# Mutating a nanobody against a Vagococcus transaldolase family protein

The target was a transaldolase family protein from Vagococcus.

Target sequence: MASIKQSHPETSLLATAIYSAEQMYLAALAGCQYIAPYVNRMQVAGIDPYEEIHLARTFIDQKDLTAQIMGASFKNTRQIKKSYQAGAHVTTVAPDVLKQMSTQTIVEQAIAQFEKDSRSLS

Starting nanobody, numbered sequentially along the chain: QVQLQESGGGLVQAGGSLRLSCAASGSIESIYITDWDRQAPGKQRELVATIFYSGSTVYADSVKGRFTISRDNAKNTVYLQMNSLKPEDTAVYYCNAVFRESRGKYKLYWGQGTQVTVSS

Structure prediction before any mutation:
């Protein structure tokens, strides 16, 4: 049973392991600041991540929600490009990107270096 | 080309019930998410209930247990059953829905809104 809570204005939540627009919309409604669709893992599971991102971005923009879609789980730069084209705001990207923009954990840093994927830095 | 038409609003006494309908017409391939929002005078618009393509539903805490969102796919209509109405439920209720117009092309449409007034 899910409920919508509008009482988390100061919460800096990261929603990870997202596989659908439904999950992204629910996370945005819950006040998550960052929502991380797992792009390559979605594709492996037979889900079109770019349609899901576009659908979620449409809701976020039209409902004036503040959540940002942060693409994650990339195998190659083409997936990063298509994620931005679909409406992702930022990405966790490969080591050849110089700066890190998002909140990071030791786990996220280790994964980014290990995978050698492009990184989104601003 | 897609049109949303709300109906079922009106004046009702506290404790009463109303059923809102949001009928979609036009060239429709798929409806992905339908929301009911409401806006009371001097307040910001707030989400009341959501129904997803999957059939999953979500409710605002203030209406949980009293309101039920449902869908009739054959009629392209989404309903909001509102029971145990309170004066605080007084607002203009808007339906809005995301439709797939073609591959990779989604658009959100809003209805005109229907007034619900709950007298004490």
């Amino acid at each position: 049973m899910a409920s919508i809570k509008q009482s988390h204005p100061e919460t800096s939540l990261l929603a990870t392991a997202i596989y659908s627009a439904e999950q992204m919309y629910l996370a945005a409604l819950a006040g998550c600041q960052y929502i991380a669709p797992y792009v390559n893992r979605m594709q492996v599971a037979g889900i079109d991540p770019y349609e899901e991102i576009h659908l979620a971005r449409t809701f976020i923009d039209q409902k004036d929600l503040t959540a940002q879609i942060m693409g994650a789980s990339f195998k190659n730069t083409r997936q990063i490009k298509k994620s931005y084209q679909a409406g992702a705001h930022v990405t966790t990207v490969a080591p050849d990107v110089l700066k890190q923009m998002s909140t990071q954990t030791i786990v996220e840093q280790a994964i980014a270096q290990f995978e050698k994927d492009s990184r989104s830095l601003s | 080309q897609v049109q949303l038409q709300e109906s079922g609003g009106g004046l009702v006494q506290a404790g009463g019930s109303l059923r809102l309908s949001c009928a979609a017409s036009g060239s429709i391939e798929s409806i992905y998410i339908t929301d009911w929002d409401r806006q009371a005078p001097g307040k910001q618009r707030e989400l009341v209930a959501t129904i997803f393509y999957s059939g999953s539903t979500v409710y605002a805490d203030s209406v949980k247990g009293r309101f039920t969102i449902s869908r009739d796919n054959a009629k392209n209509t989404v309903y909001l059953q509102m029971n145990s109405l309170k004066p605080e439920d007084t607002a203009v209720y808007y339906c809005n829905a995301v439709f797939r117009e073609s591959r990779g092309k989604y658009k959100l449409y809003w209805g005109q809104g229907t007034q619900v007034t709950v007298s004490s």

Every structure and change in binding described here was computed, not measured.

## Round 1: I33F+R100T+Y106H

After I33F+R100T+Y106H, the predicted interface was less stable, so the starting design stayed. In that design, the binder's Ile33 in CDR1 lay against target Tyr25 and Phe59. In CDR3, Arg100 formed a salt bridge with target Glu51, while Tyr106 hydrogen-bonded to that glutamate and rested against it, His54 and Leu55. The variant could not be placed reliably, leaving the cause of the decline unclear.

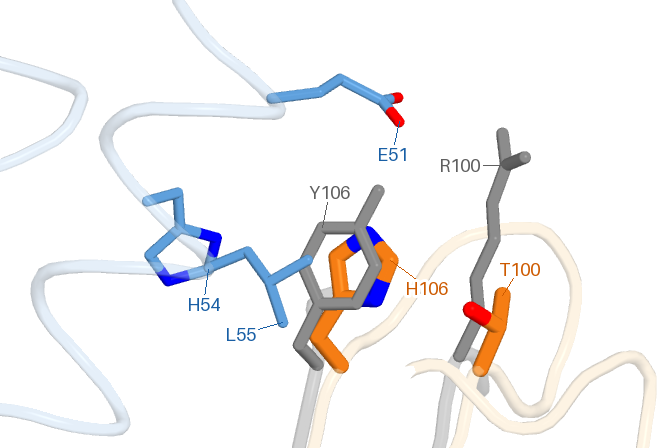
Y106H and R100T overlaid on the earlier pose, with old side chains in gray, new ones in orange, and target Glu51, His54 and Leu55 in blue. In every panel, a dashed line is a polar contact in that particular model; the text follows the consensus of the predictions, so the two can differ.

## Round 2: Y32F

Y32F was about neutral for predicted binding and was not kept. This CDR1 ring leaned on target Leu55 with or without its hydroxyl, suggesting that the hydroxyl added little in this setting.

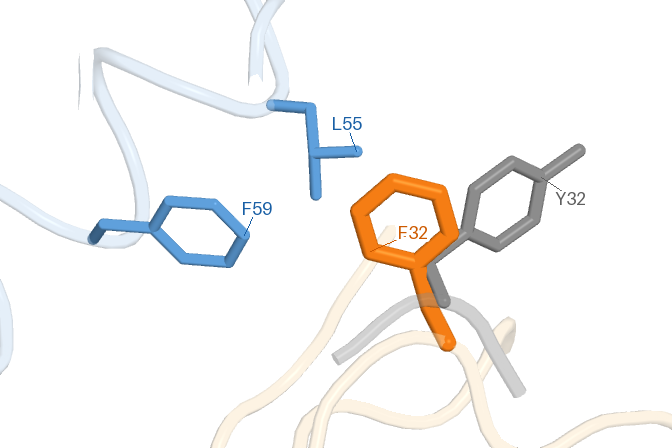
Y32F beside target Leu55 and Phe59.

## Round 3: S56L+Y106H+L108V

According to the prediction, S56L+Y106H+L108V made the binder better at holding the target, and the variant became the best design so far. In CDR2, Leu56 traded the serine's hydrogen bond to target Glu22 for packing against Glu22 and Leu26. In CDR3, His106 kept the tyrosine's contacts and added a hydrogen bond to target His54, while Val108 still met target Gln62.

Elsewhere, binder Arg103 gained a salt bridge to target Asp48, and binder Trp110 reached Gln62. The binder's Asp35 and Val58 lost their packing against target Tyr25 and Leu26, respectively. The added contacts plausibly outweighed those losses, though no single mutation could be credited.

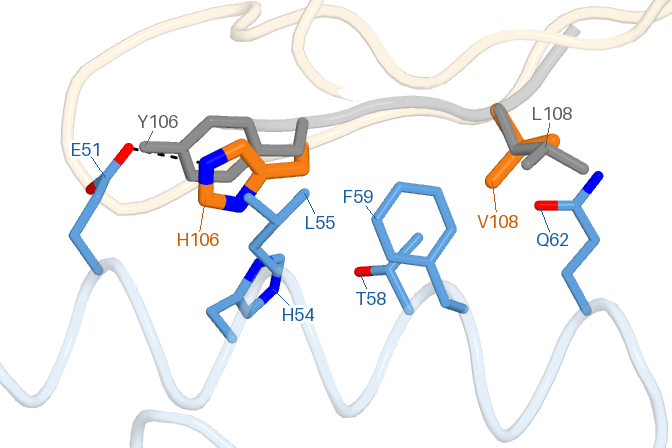
Y106H and L108V with target Glu51, His54, Leu55 and Gln62.

## Round 4: V98I+V108I

With V98I+V108I, predicted affinity worsened, and both mutations were dropped. In the binder's CDR3, Val98 had touched target Leu55 and Phe59, and Val108 had touched target Gln62. Isoleucine adds a carbon while keeping valine's branch next to the backbone. That shape may have fitted poorly at one site, but there was no dependable pose to check.

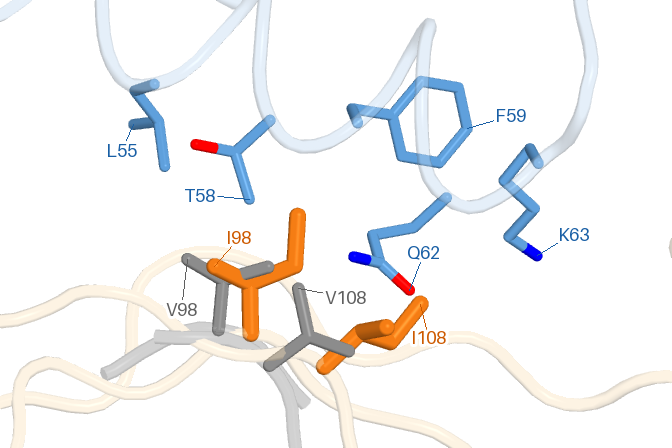
V98I and V108I near target Leu55, Phe59 and Gln62.

## Round 5: I33F+V98L+R100T

Comparing I33F+V98L+R100T with the best design so far, the predicted binding advantage went to the variant, which took its place. The binder's larger Phe33 kept target Tyr25 and Phe59 and also reached Lys63. Binder Leu98 lay against target Thr58 and Phe59, while Thr100 gave up the salt bridge to target Glu51 and only grazed Leu55.

Binder Tyr32 now settled against target Ala21 and Glu22, hydrogen-bonding to the latter's backbone. Meanwhile, CDR3 lost the Arg103 salt bridge to target Asp48, along with Gly104's backbone hydrogen bond and His106's packing at target Glu51. Better packing elsewhere may have compensated. I33F and R100T had both been in the losing variant of round 1, a reminder that a combination's result need not apply to each member.

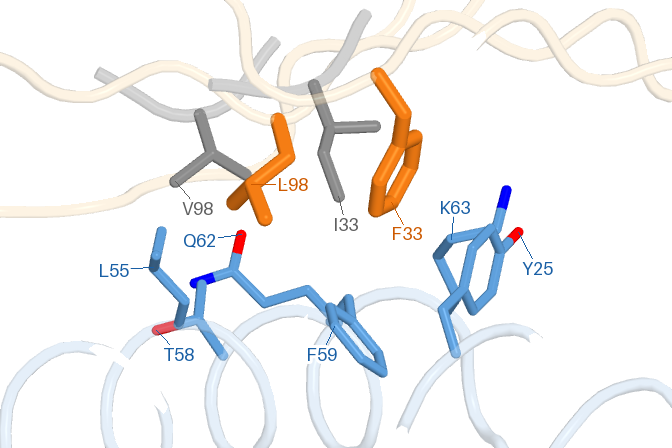
V98L and I33F with target Tyr25, Thr58, Phe59 and Lys63.

## Round 6: N96D+H106L

The call for N96D+H106L was that predicted binding fell sharply, so neither was kept. Binder Asn96 had hydrogen-bonded to target Lys63, and binder His106 to target Glu51 while lying along His54, Leu55 and Thr58. Leucine's side chain cannot make that bond, and aspartate added negative charge near a lysine already paired with binder Asp35 and Asp37. Either could have hurt, but the variant's placement was too uncertain to tell.

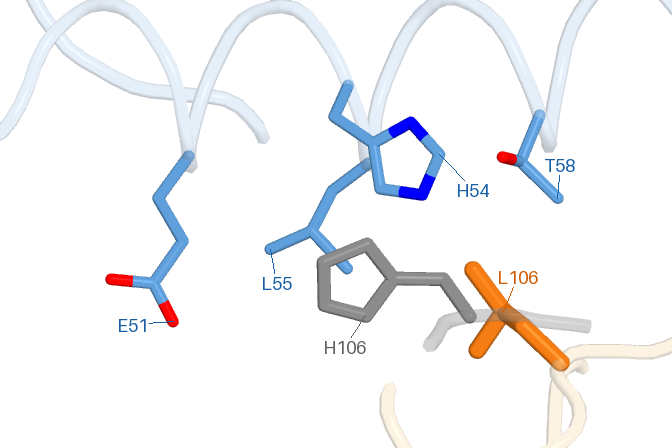
H106L beside target Glu51, His54, Leu55 and Thr58.

## Round 7: F33I+D35Y+K107L

After F33I+D35Y+K107L, the modelled interface was far less stable, and the variant was discarded without a reliable pose. Asp35 in CDR1 had supplied a hydrogen bond and packing to target Tyr25, plus a salt bridge to Lys63. A bulky, neutral tyrosine cannot preserve that charge pairing, making it a plausible culprit. However, the binder also lost its Phe33 ring and Lys107, which had only brushed target Thr58 and Gln62.

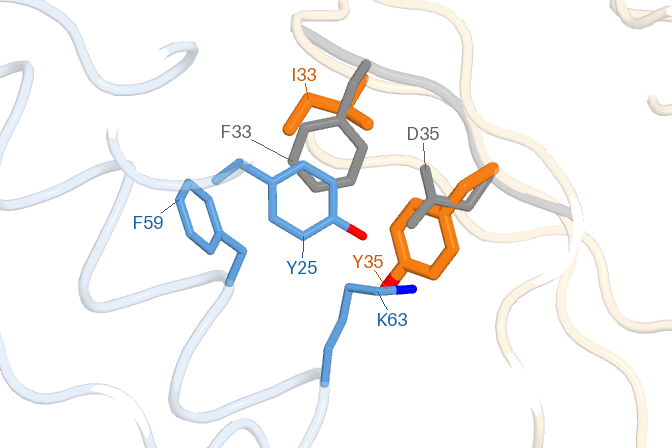
F33I and D35Y overlaid on the earlier pose, with target Tyr25, Phe59 and Lys63.

## Round 8: Y32F+D35G

Y32F+D35G was strongly unfavorable for predicted binding and was set aside. Phenylalanine removed the binder hydroxyl near the backbone of target Glu22, and glycine removed the side chain that had engaged target Tyr25 and Lys63. No trustworthy arrangement emerged, but since Y32F alone had been neutral earlier, losing Asp35 seemed the likelier cause.

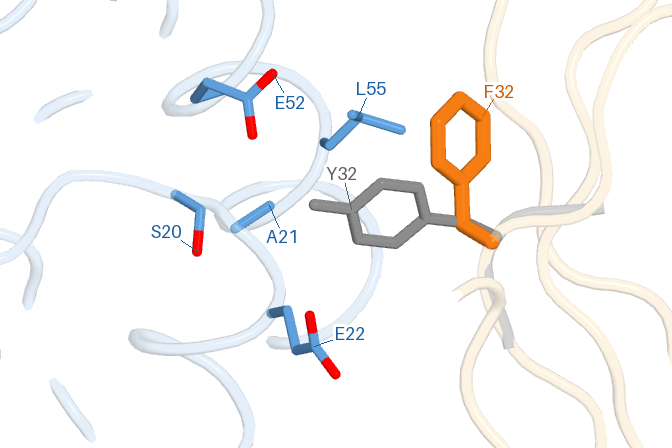
Y32F overlaid on the earlier pose, near target Ala21, Glu22 and Leu55.

## Round 9: Y32F+E101L

According to the prediction, Y32F+E101L gave the binder a better hold on the target, and both were carried forward. Binder Phe32 lost the hydrogen bond to the backbone of target Glu22, but kept its packing against Ala21, Glu22 and Leu55 and added Phe59. A fully nonpolar ring may have suited those largely hydrophobic neighbors. Position 101 in CDR3 made no lasting target contact before or after, so the contacts could not explain any contribution from it.

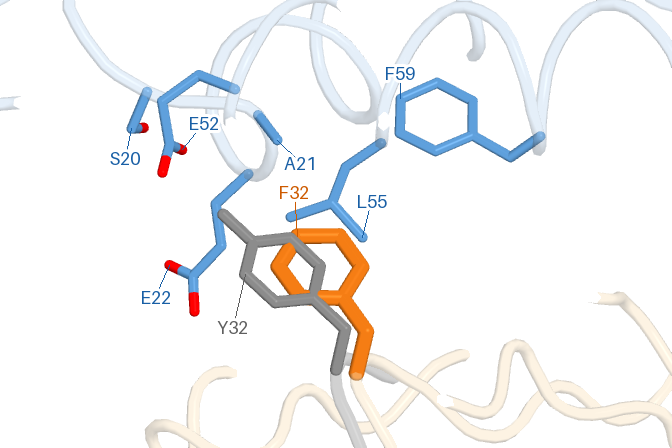
Y32F among target Ala21, Glu22, Leu55 and Phe59.

## Round 10: S54E+L56T+L98R

With S54E+L56T+L98R, predicted affinity worsened greatly, and the best design so far stood. Binder Ser54 had hydrogen-bonded to target Glu22, which a glutamate might repel. Threonine at binder position 56 offered less nonpolar surface to target Leu26, and arginine put a charge where binder Leu98 had met target Thr58 and Phe59. These remained inferences, because the variant had no clear docking position.

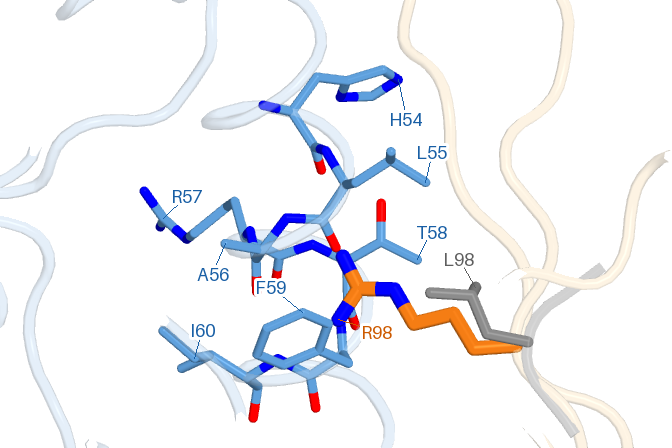
L98R overlaid on the earlier pose, near target Leu55, Thr58 and Phe59.

## Round 11: F52P+S54P+L98A

Between F52P+S54P+L98A and the best design so far, predicted binding heavily favored the existing design, which stayed. Binder Phe52 had covered target Glu22, Tyr25 and Leu26. The prolines removed that ring and the Ser54 hydroxyl and may have distorted CDR2, while alanine at 98 probably left a gap beside target Phe59. The modelled complex was too uncertain to separate these effects.

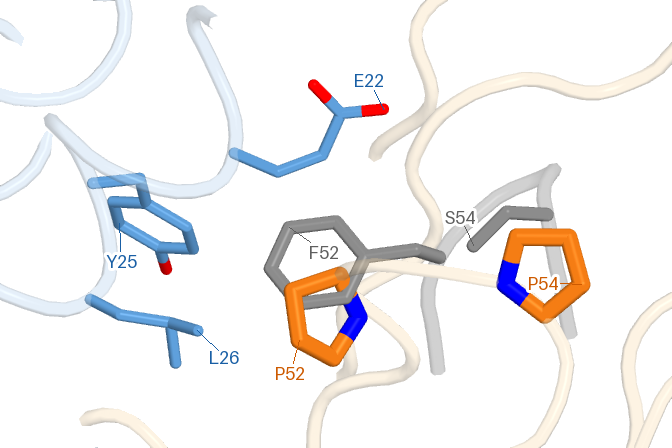
F52P and S54P beside target Glu22, Tyr25 and Leu26.

## Round 12: D35Y+F52Y

For D35Y+F52Y, the call was a steep drop in predicted binding, and the pair was rejected. The binder again lost the Asp35 charge facing target Lys63, while position 52 gained a hydroxyl near target Glu22, Tyr25 and Leu26. There was no convincing pose to inspect, but the result strengthened the suspicion that Asp35 mattered.

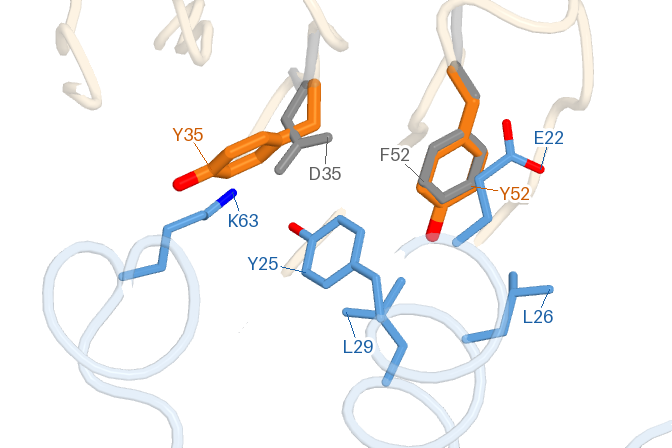
F52Y and D35Y overlaid on the earlier pose, with target Glu22, Tyr25, Leu26 and Lys63.

## Round 13: F52Y+S54K+V108L

The predicted interface after F52Y+S54K+V108L was much less stable, so nothing was carried forward. Binder Val108 had sat against target Gln62 and Lys63, with its backbone hydrogen-bonded to Gln62. Lysine at binder position 54 could in principle have paired with target Glu22, but all three mutations added bulk. Crowding was one possible explanation, untestable without a settled pose.

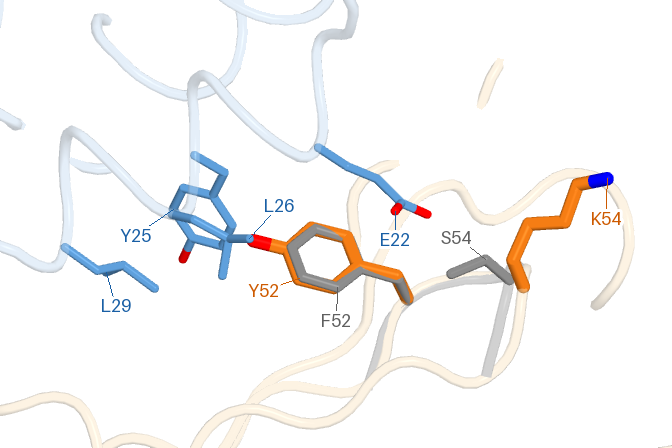
F52Y and S54K overlaid on the earlier pose, with target Glu22, Tyr25, Leu26 and Leu29.

## Round 14: K105N

K105N was favorable for predicted binding and joined the best design so far. Lys105 in CDR3 had made no consistent target contact, and asparagine only skimmed target His54. The new interactions appeared in the binder's framework, where Arg45 formed a hydrogen bond to the backbone of target Lys63 and a salt bridge with Asp64. The mutation may have shifted how the binder sat, since its own contacts did not explain the gain.

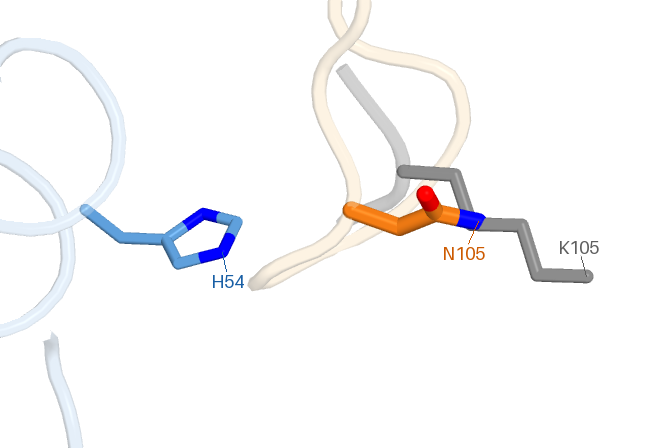
K105N beside target His54.

## Round 15: F32Y+S54I+V108I

According to the prediction, F32Y+S54I+V108I made the binder worse at holding the target, and it was not kept. Binder Tyr32 regained hydrogen bonding to target Glu22 but lost Phe59. Binder Ile54 touched Glu22 without the serine's hydrogen bond, and Ile108 kept the valine's contacts while adding target Phe59.

The binder also lost the Arg45 interactions and the packing of Thr50 against target Tyr25. Those losses, together with the missing serine hydroxyl, may have outweighed the gains.

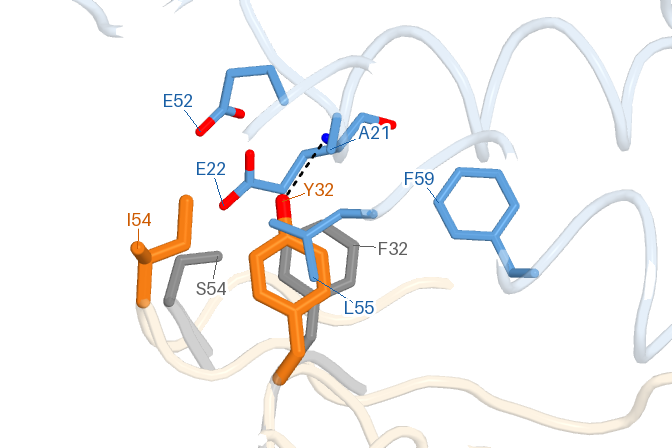
F32Y and S54I with target Ala21, Glu22, Leu55 and Phe59.

## The final design

The best design overall came from round 14 and carried Y32F+I33F+S56L+V98L+R100T+E101L+K105N+Y106H+L108V. Its predicted binding was far better than that of the starting design, with moderate confidence in the modelled interface.

Final sequence: QVQLQESGGGLVQAGGSLRLSCAASGSIESIFFTDWDRQAPGKQRELVATIFYSGLTVYADSVKGRFTISRDNAKNTVYLQMNSLKPEDTAVYYCNALFTLSRGNHKVYWGQGTQVTVSS

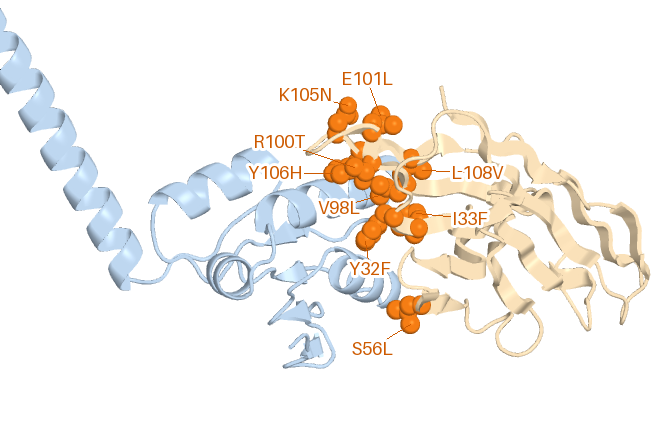
The whole final complex, with the target in pale blue, the binder in pale orange, and side chains that differ from the start as orange spheres.

## What this target wants from a binder

The predictions favored nonpolar side chains against the target's helices. The binder's Phe32, Phe33 and Leu98 gathered around target Phe59, while its Phe52 and Leu56 covered the patch formed by target Glu22, Tyr25 and Leu26. Most of these arrived in combinations, so the evidence supported them as a set.

The favored design also matched the target's polar groups. Target Lys63 paired with the binder's acidic Asp35 and Asp37 and neutral Asn96. The binder's small Ser54 hydrogen-bonded to target Glu22, and its His106 to target Glu51. Binder Arg45 and Arg103 formed salt bridges with target Asp64 and Asp48, respectively. Compact Val108 sat against target Gln62, and asparagine at binder position 105 was the only mutation to help when tried alone.

The predictions argued against replacing the binder's Asp35, Phe52 or Ser54, putting a charged or tiny residue at 98, enlarging Val108, or combining N96D with H106L. Every variant with such a change fared worse, although each carried several mutations, so none of those penalties was isolated.